Engineer: The target is a GUN4 domain-containing protein from Okeania sp. SIO1H6, possibly just one domain of it.

Target sequence: MPINMNDIPLVSAKGVDYTKLRNLLAEGKWTEADFETYRVMVKVAGRESEGWLRDEDVDNFSCQDLGTIDKLWVEYSNSKFGFSVQKQIYQILGGTKEANQQVWIAFADKVGWRKGGKWLNWWEQGFHNRGPYAHGYFPSLTPGDERGGRTGLGVYYIFIPNSPITETCKL

Starting minibinder: LEELKKMLKELKEIASVVLKKIKIVFKEVKKGSKEAEEIMKKLIKILPKLIELMLILQRMIEEAEEEEEKKQ

Predicted complex (target, then binder):
Amino acid sequence: MPINMNDIPLVSAKGVDYTKLRNLLAEGKWTEADFETYRVMVKVAGRESEGWLRDEDVDNFSCQDLGTIDKLWVEYSNSKFGFSVQKQIYQILGGTKEANQQVWIAFADKVGWRKGGKWLNWWEQGFHNRGPYAHGYFPSLTPGDERGGRTGLGVYYIFIPNSPITETCKL
Amino acid sequence: LEELKKMLKELKEIASVVLKKIKIVFKEVKKGSKEAEEIMKKLIKILPKLIELMLILQRMIEEAEEEEEKKQ
């Protein structure tokens, strides 16, 4: 367990406890950390009763909480995972705030949410394969589908790279 | 060990059916259907529970595989 990683401040504007997420990441339990990321994001947004985030919840997400989540993923994965890593990949592929299905598919292929032209369910990648995972795979929260992943499920609806939140929070 | 793997496979199949239903219902939620929203509230909670069970089973399988390796 890296001692320097325990110095990451676990700050939340919403009183959310990130200790479990940090410990899972420190132990390299990526798939469990991915699920915990879903849980904390739903809690931060005040959507525990609904179980999914709406577009406005993502666009108005707490910057402090988003920053804590991303920093934990980035630091414990040595910059392999994180929303900010996914944003960089998305931008390199030509992604903008405007929806573009070709860019979305290229992104999904690049980060491993799609292989051989097939969208992978969360359990097809994370459990079956003990690694390796492509750069930017996590947080995945289960992949979207060809109909434009950011409009898939409430749980899998959270596609940070093309949300205004990345500019608002300077992610 | 083989029984745990069979259980995990069956759980993955159930999760796939649930996910397919979630996707169908979610399209109606995006169109503003209040009926679909009520269905989604119940349905969307099932998948996280299935995922938790899959994580538990995966951990048990890994532990069982380690025990078999030690015996060999």
């Amino acid at each position: 367990m890296p001692i320097n990683m325990n110095d990451i401040p676990l700050v939340s504007a919403k009183g959310v406890d990130y200790t479990k997420l940090r410990n899972l990441l420190a132990e390299g339990k990526w798939t469990e950390a991915d699920f915990e990321t879903y849980r904390v994001m739903v809690k931060v947004a005040g959507r525990e009763s609904e179980g999914w985030l709406r577009d406005e919840d993502v666009d108005n997400f707490s910057c402090q909480d988003l920053g804590t989540i991303d920093k934990l993923w980035v630091e414990y994965s040595n910059s392999k995972f994180g929303f900010s890593v996914q944003k960089q990949i998305y931008q390199i592929l030509g992604g903008t705030k405007e929806a573009n299905q070709q860019v979305w598919i290229a992104f999904a292929d690049k980060v491993g949410w799609r292989k051989g032209g097939k969208w992978l369910n969360w359990w097809e990648q994370g459990f079956h394969n003990r690694g390796p995972y492509a750069h930017g795979y996590f947080p995945s929260l289960t992949p979207g589908d060809e109909r434009g992943g950011r409009t898939g499920l409430g749980v899998y609806y959270i596609f940070i790279p093309n949300s205004p939140i990345t500019e608002t929070c300077k992610l | 060990l083989e029984e745990l793997k069979k259980m995990l496979k069956e759980l993955k199949e159930i999760a796939s059916v649930v996910l397919k239903k979630i996707k169908i219902v979610f399209k109606e939620v995006k169109k503003g259907s209040k009926e679909a929203e009520e269905i989604m509230k119940k349905l969307i909670k099932i998948l996280p529970k299935l995922i938790e069970l899959m994580l538990i089973l995966q951990r048990m399988i890994e532990e069982a595989e380690e025990e078999e390796e030690k015996k060999q």

Analyst: All structures and binding effects here are computed, and experiments would be needed to confirm them.

Engineer: What does F26Y do in the binder's first helix? The phenylalanine rests against target W52, L153 and G154.

Analyst: It is expected to enhance affinity, and becomes the incumbent. The tyrosine stays against W52 and L153, while the backbone of binder K12 gains a hydrogen bond to target W123. The added hydroxyl has no evident partner, so the benefit may come from a small change in how the helix sits.

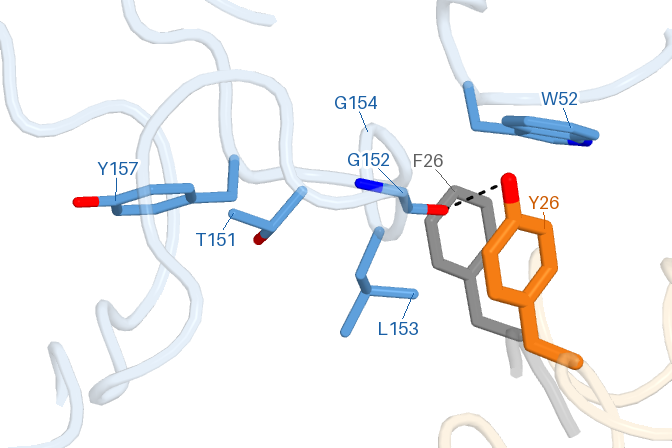
F26Y near target W52 and L153, with the old side chain gray, the new one orange and target residues blue. The close-ups each come from a single predicted structure, whose polar contacts are dashed; a bond that most other predictions lack is treated as absent in the text.

Engineer: How about I22V, K23A, L55N and Q58K together?

Analyst: On the target, I22 grazes V155 and Y156, K23 touches L153, L55 packs against T31, E32, F35, W122 and F127, and Q58 touches F127 and hydrogen-bonds to H128. The variant is predicted to bind more weakly. N55 and K58 both hydrogen-bond to target T31, but position 55 loses its aromatic neighbors and A23 makes no lasting contact. Polar bonds may be poor compensation for the leucine's packing, though no edit is isolated.

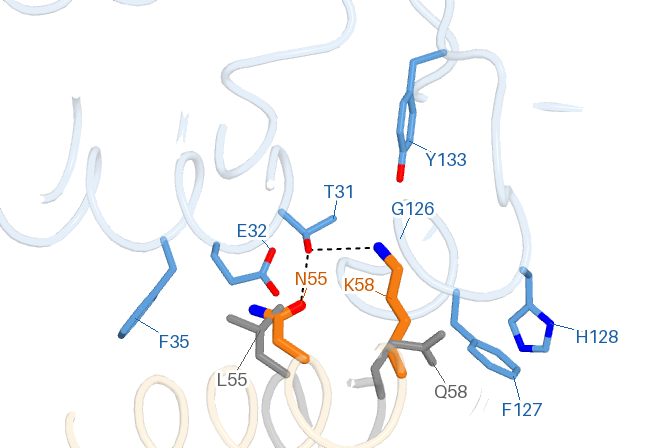
L55N and Q58K with target T31, E32, F35, F127 and H128.

Engineer: And E62M, where the glutamate only brushes target H128?

Analyst: Predicted affinity is essentially unchanged, so E62 stays. The methionine settles against H128, while binder Y26 loses touch with target L153. An extra contact need not bring a net benefit.

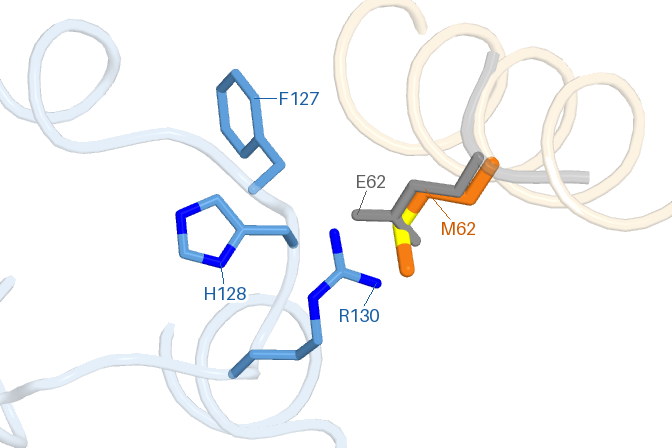
E62M near target F127, H128 and R130.

Engineer: What about I22L, K45R, L55M and Q58E?

Analyst: Binder I22, L55 and Q58 start with the contacts just described, and K45 skims target S49 and Y156. This set is expected to reduce affinity. R45 hydrogen-bonds to the S49 backbone, but L22 has no stable contact, M55 misses target T31 and W122, and E58 lacks the bond to H128. Methionine preserves the hydrophobic character at 55, so either shape matters there or the other edits carry the cost.

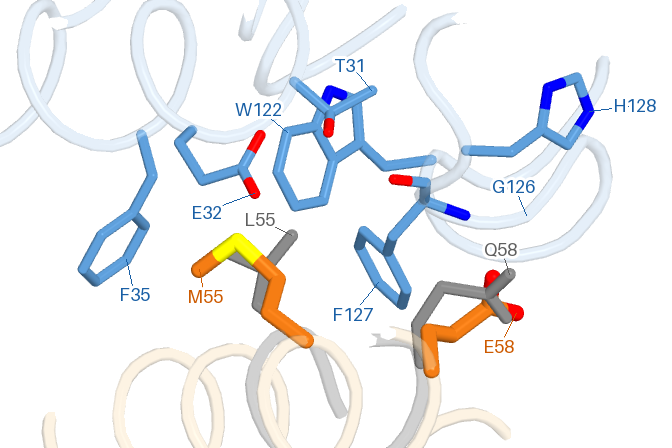
L55M and Q58E among target T31, F35, W122, F127 and H128.

Engineer: In the second helix, binder P48 lies against target F35, Y38 and Y156. What happens with P48T?

Analyst: It is predicted to bind much more tightly and takes over as the incumbent. The threonine keeps F35 and hydrogen-bonds to Y156, and binder M40 and K41 now reach target W52, with K41 also touching E50. Proline lacks the amide hydrogen that a helix uses for backbone bonding, so replacing it plausibly lets this helix lie better along the target.

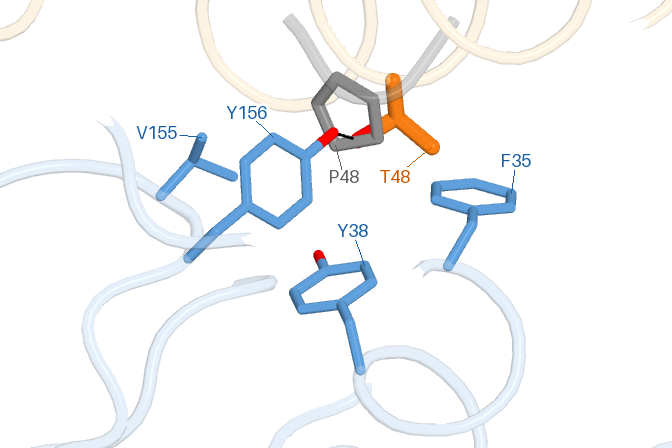
P48T beside target F35, Y38 and Y156.

Engineer: How does the incumbent respond to K12Q, L19E, E66K and E69K?

Analyst: K12 and L19 lean on target W123, while E66 and E69 hardly reach target R130. No real change in affinity is expected, and the edits are dropped. Q12 and E19 both stay against W123, and E19 adds a hydrogen bond to target N121. Neither new lysine holds a contact, and binder E65 loses its salt bridge to R130. That pairing may matter little, or the effects may cancel.

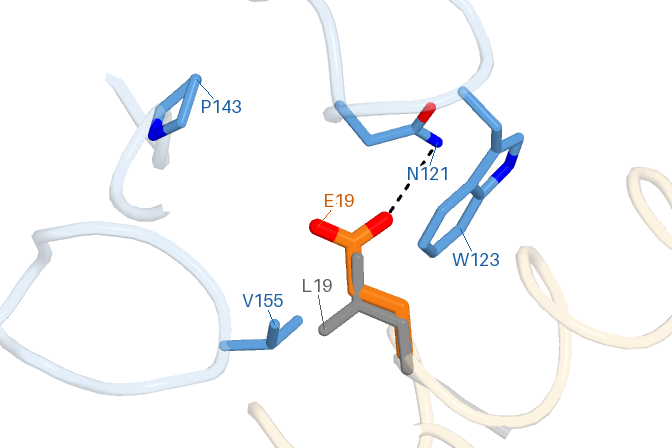
L19E near target N121 and W123.

Engineer: Suppose we take E28D, M40L, T48V and Q58M.

Analyst: E28 has no regular target partner. M40 touches target W52, T48 touches F35 and bonds to Y156, and Q58 contacts F127 and H128. Tighter binding is predicted, and all four edits enter the incumbent. D28 remains out of contact, L40 keeps W52, V48 meets F35 and Y38, and M58 spreads across T31, F127, H128 and N129. Binder K30 also gains a salt bridge to target D55. Nonpolar side chains plausibly suit these aromatic surfaces, though the credit can't be divided. The threonine's hydrogen bond appears dispensable.

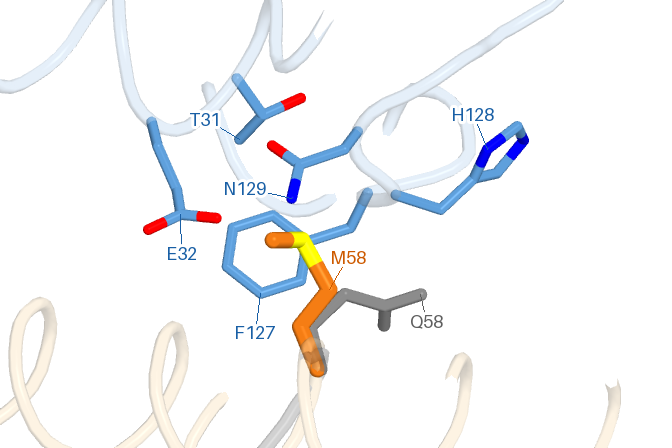
Q58M with target T31, F127, H128 and N129.

Engineer: Does L19M alter anything? The leucine sits on target W123.

Analyst: It is predicted to bind about as tightly as the incumbent, which keeps its place. The methionine retains W123 and extends to target P143, while binder K30 loses its salt bridge. Extra reach here seems to offer little.

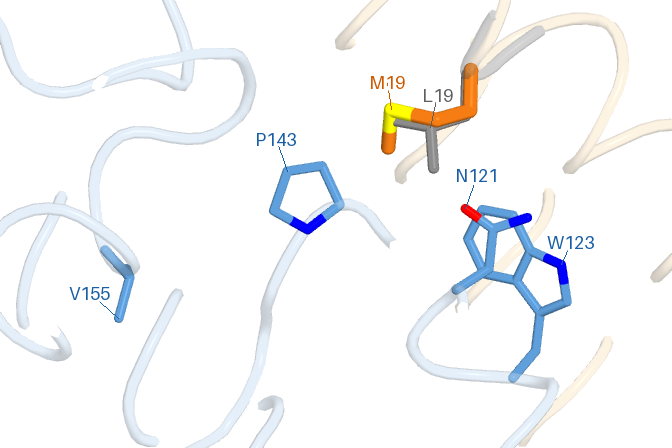
L19M near target W123 and P143.

Engineer: What do K23R, V48T, E52K and R59Q do as a group?

Analyst: K23 currently has no persistent contact. V48 packs against target F35 and Y38, E52 also touches F35, and R59 forms a salt bridge with target E32. Affinity is expected to fall. R23 reaches target D145 and bonds to the P143 backbone, and K52 keeps F35. However, T48 loses Y38, Q59 gives up the salt bridge, and binder K12 loosens its hold on target W123 and F127. Those losses may outweigh the arginine's additions.

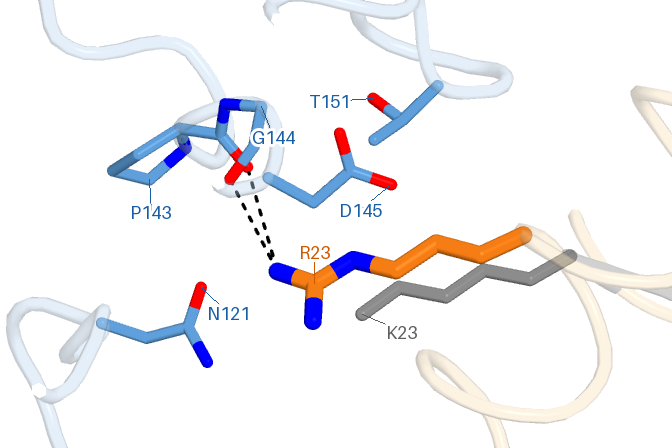
K23R near target P143 and D145.

Engineer: And L40Y, E52F, M58N and E66G?

Analyst: On the target, L40 touches W52, E52 touches F35, M58 covers T31 and F127 through N129, and E66 is at the fringe of R130. The prediction is weaker binding. Y40 keeps W52 and bonds to the target's G154 backbone, and F52 stays on F35, but N58 retains only F127 and G66 has no steady partner. Reduced coverage at 58 is one candidate cause, and glycine's tendency to destabilize helices is another.

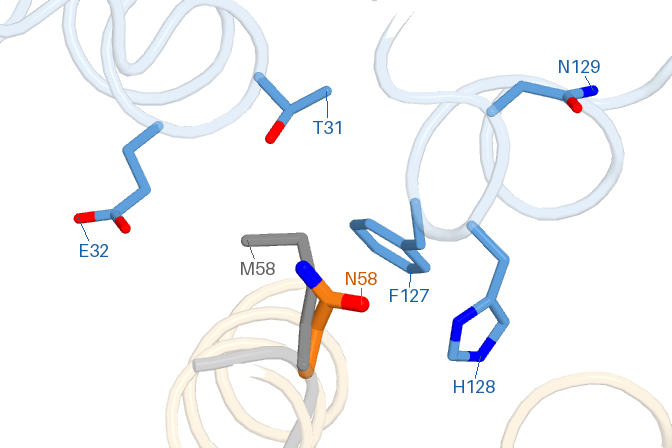
M58N with target T31, F127, H128 and N129.

Engineer: What follows from L19P, I22S, I51P and E52D?

Analyst: L19 rests on target W123 and I22 grazes L153. I51 nestles among F35, W122 and W123, with E52 also on F35. This combination is expected to reduce affinity sharply. The binder shifts position, P19 and S22 have no stable contacts, and P51 loses both tryptophans, although D52 finds a salt bridge with target R39. A proline in each helix probably distorts the surface that fits the aromatic cluster.

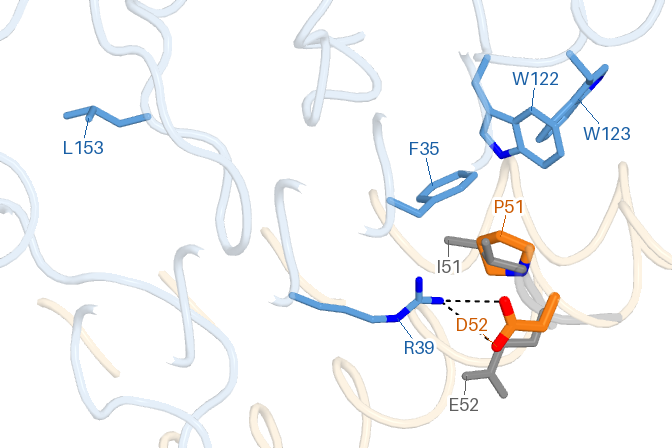
I51P and E52D near target F35, R39, W122 and W123.

Engineer: Take A15W, K23D, I51R and E52V. Binder A15 touches target W123, K23 is free, and I51 and E52 sit as you just described.

Analyst: That variant is predicted to bind more weakly. W15 touches target W122 and W123, and V52 keeps F35. R51 pairs with target D34 and bonds to Y156, but loses W123. D23 lands near the like-charged target D145, and binder K12 loses its hydrogen bonds to W123. Crowding, repulsion and a charge among aromatic rings could each contribute.

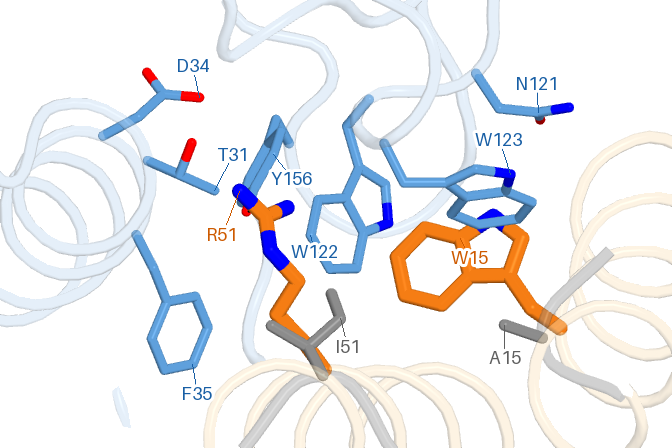
I51R and A15W around target D34, F35, W122, W123 and Y156.

Engineer: What about L55K alone? In the incumbent, the leucine packs against target F35 and F127.

Analyst: A large drop in affinity is predicted. The lysine touches target W122 but leaves both phenylalanines, and binder L8 and K12 lose F127 as well. This single edit suggests that the site needs nonpolar packing, which also supports the first helix's contacts. It is consistent with the predicted weakening in the variant containing L55N.

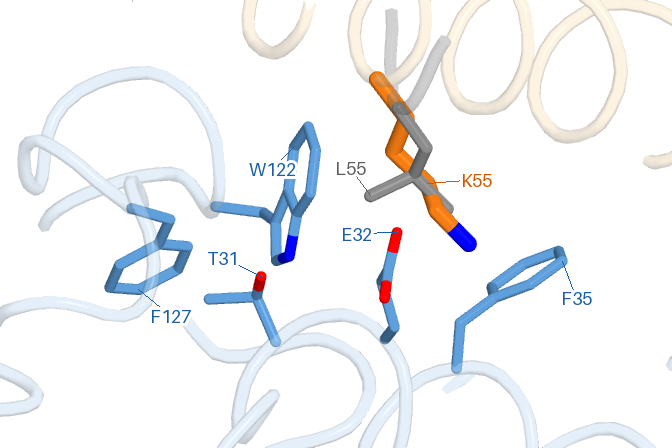
L55K among target F35, W122 and F127.

Engineer: And A15P, at the alanine facing target W123?

Analyst: It is expected to reduce affinity. The proline still touches W123, but binder K12 loses its bond to that residue's backbone, and the salt bridge from binder K30 disappears. The likely problem is a disturbed helix, which can cost contacts well away from the edit.

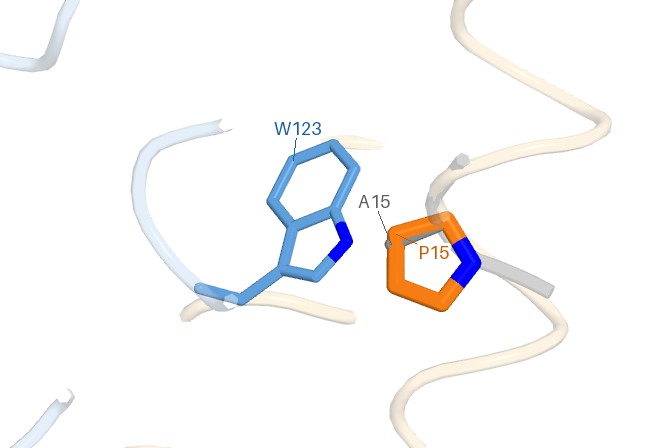
A15P against target W123.

Engineer: Binder L19 also lies on target W123. What does L19A do?

Analyst: Expected affinity holds level, and the incumbent stands. Alanine still reaches W123, with no other contacts changing. The leucine's outer atoms apparently contribute little.

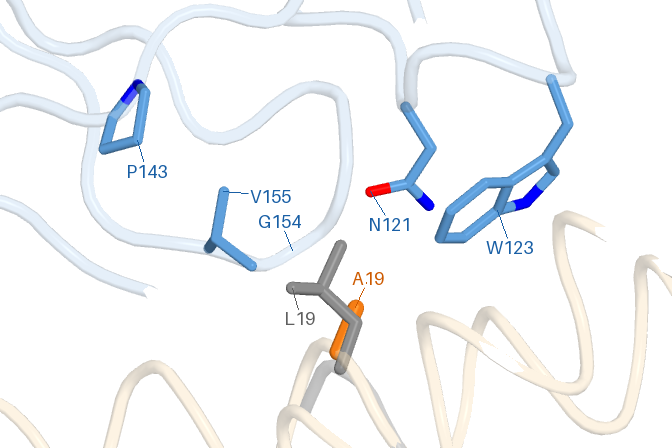
L19A near target N121 and W123.

Engineer: How do S16T, L19N, E68I and K71N fare?

Analyst: S16 hydrogen-bonds to target N121 and W123, L19 touches W123, and E68 and K71 have no lasting contacts. Binding is predicted to stay much the same, so nothing carries forward. T16 keeps the W123 bond, while N19 touches W123 and bonds to N121, perhaps covering for the serine. I68 and N71 remain unengaged. Position 19 again looks tolerant.

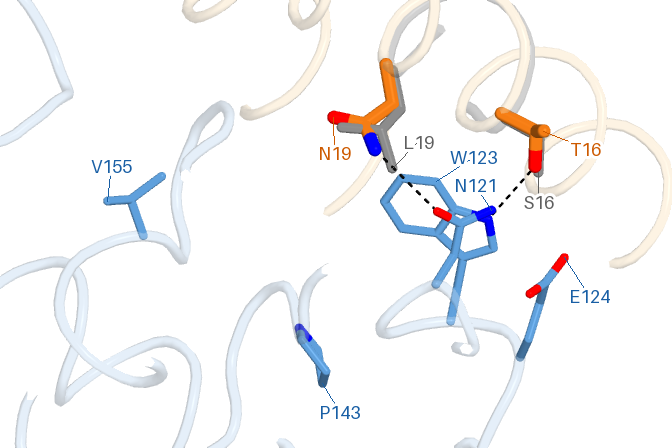
L19N and S16T near target N121 and W123.

Engineer: What about K12I, E37D, K41R and R59S?

Analyst: K12 hydrogen-bonds with target W123 and packs against it and F127. E37 touches target W52 and pairs with R54, K41 lies on E50 and W52, and R59 pairs with E32. These edits are expected to lower affinity. I12 keeps only its W123 packing, D37 retains R54 but loses W52, R41 swaps W52 for S49, and S59 has no steady partner. Binder A15 and S16 also lose W123. The cost may be spread over both tryptophan sites and the missing salt bridge.

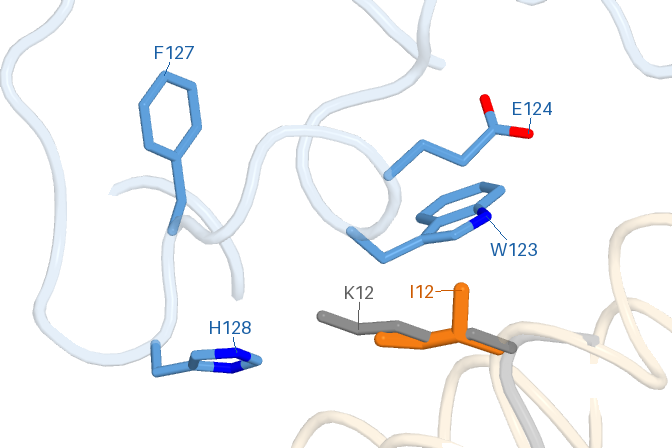
K12I near target W123 and F127.

Engineer: Which design comes out best, and what does this target want?

Analyst: The best is the incumbent carrying F26Y, E28D, M40L, P48V and Q58M. It is predicted to bind far more tightly than the start, with a confidently modelled interface.

Final sequence: LEELKKMLKELKEIASVVLKKIKIVYKDVKKGSKEAEEILKKLIKILVKLIELMLILMRMIEEAEEEEEKKQ

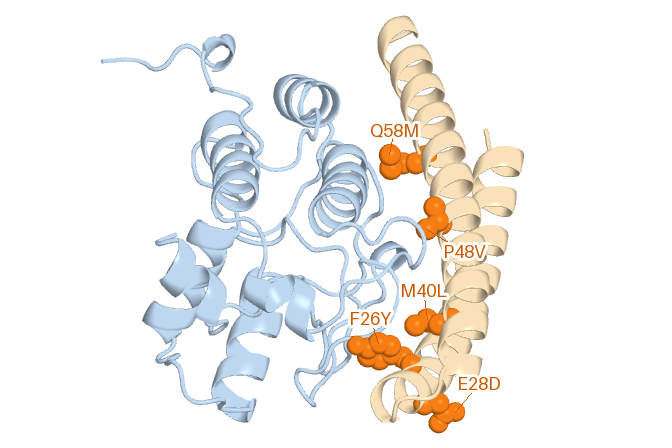
The final complex, with the target pale blue, the binder pale orange and side chains that differ from the start as orange spheres.

Analyst: The predictions favor regular helices presenting nonpolar side chains to the target's F35, W122, W123 and F127. Leucine at binder position 55 has the clearest support, with I51, M54 and M58 packing nearby. Position 48 favors a small branched residue, threonine or valine, over proline. Binder K12, A15 and S16 supply close packing and hydrogen bonds around target W123.

At target W52, the favored design has tyrosine at binder position 26 nearby and packing from E37, L40, K41 and I44. It also retains the salt bridge from binder R59 to target E32, although that is never tested alone. Binder position 19 accepts small, large, polar or acidic side chains with little predicted effect.

The predictions argue against proline within the contacting helices, against charge at 55 and, less certainly, at 51, and against giving up packing on the aromatic rings in exchange for new polar bonds.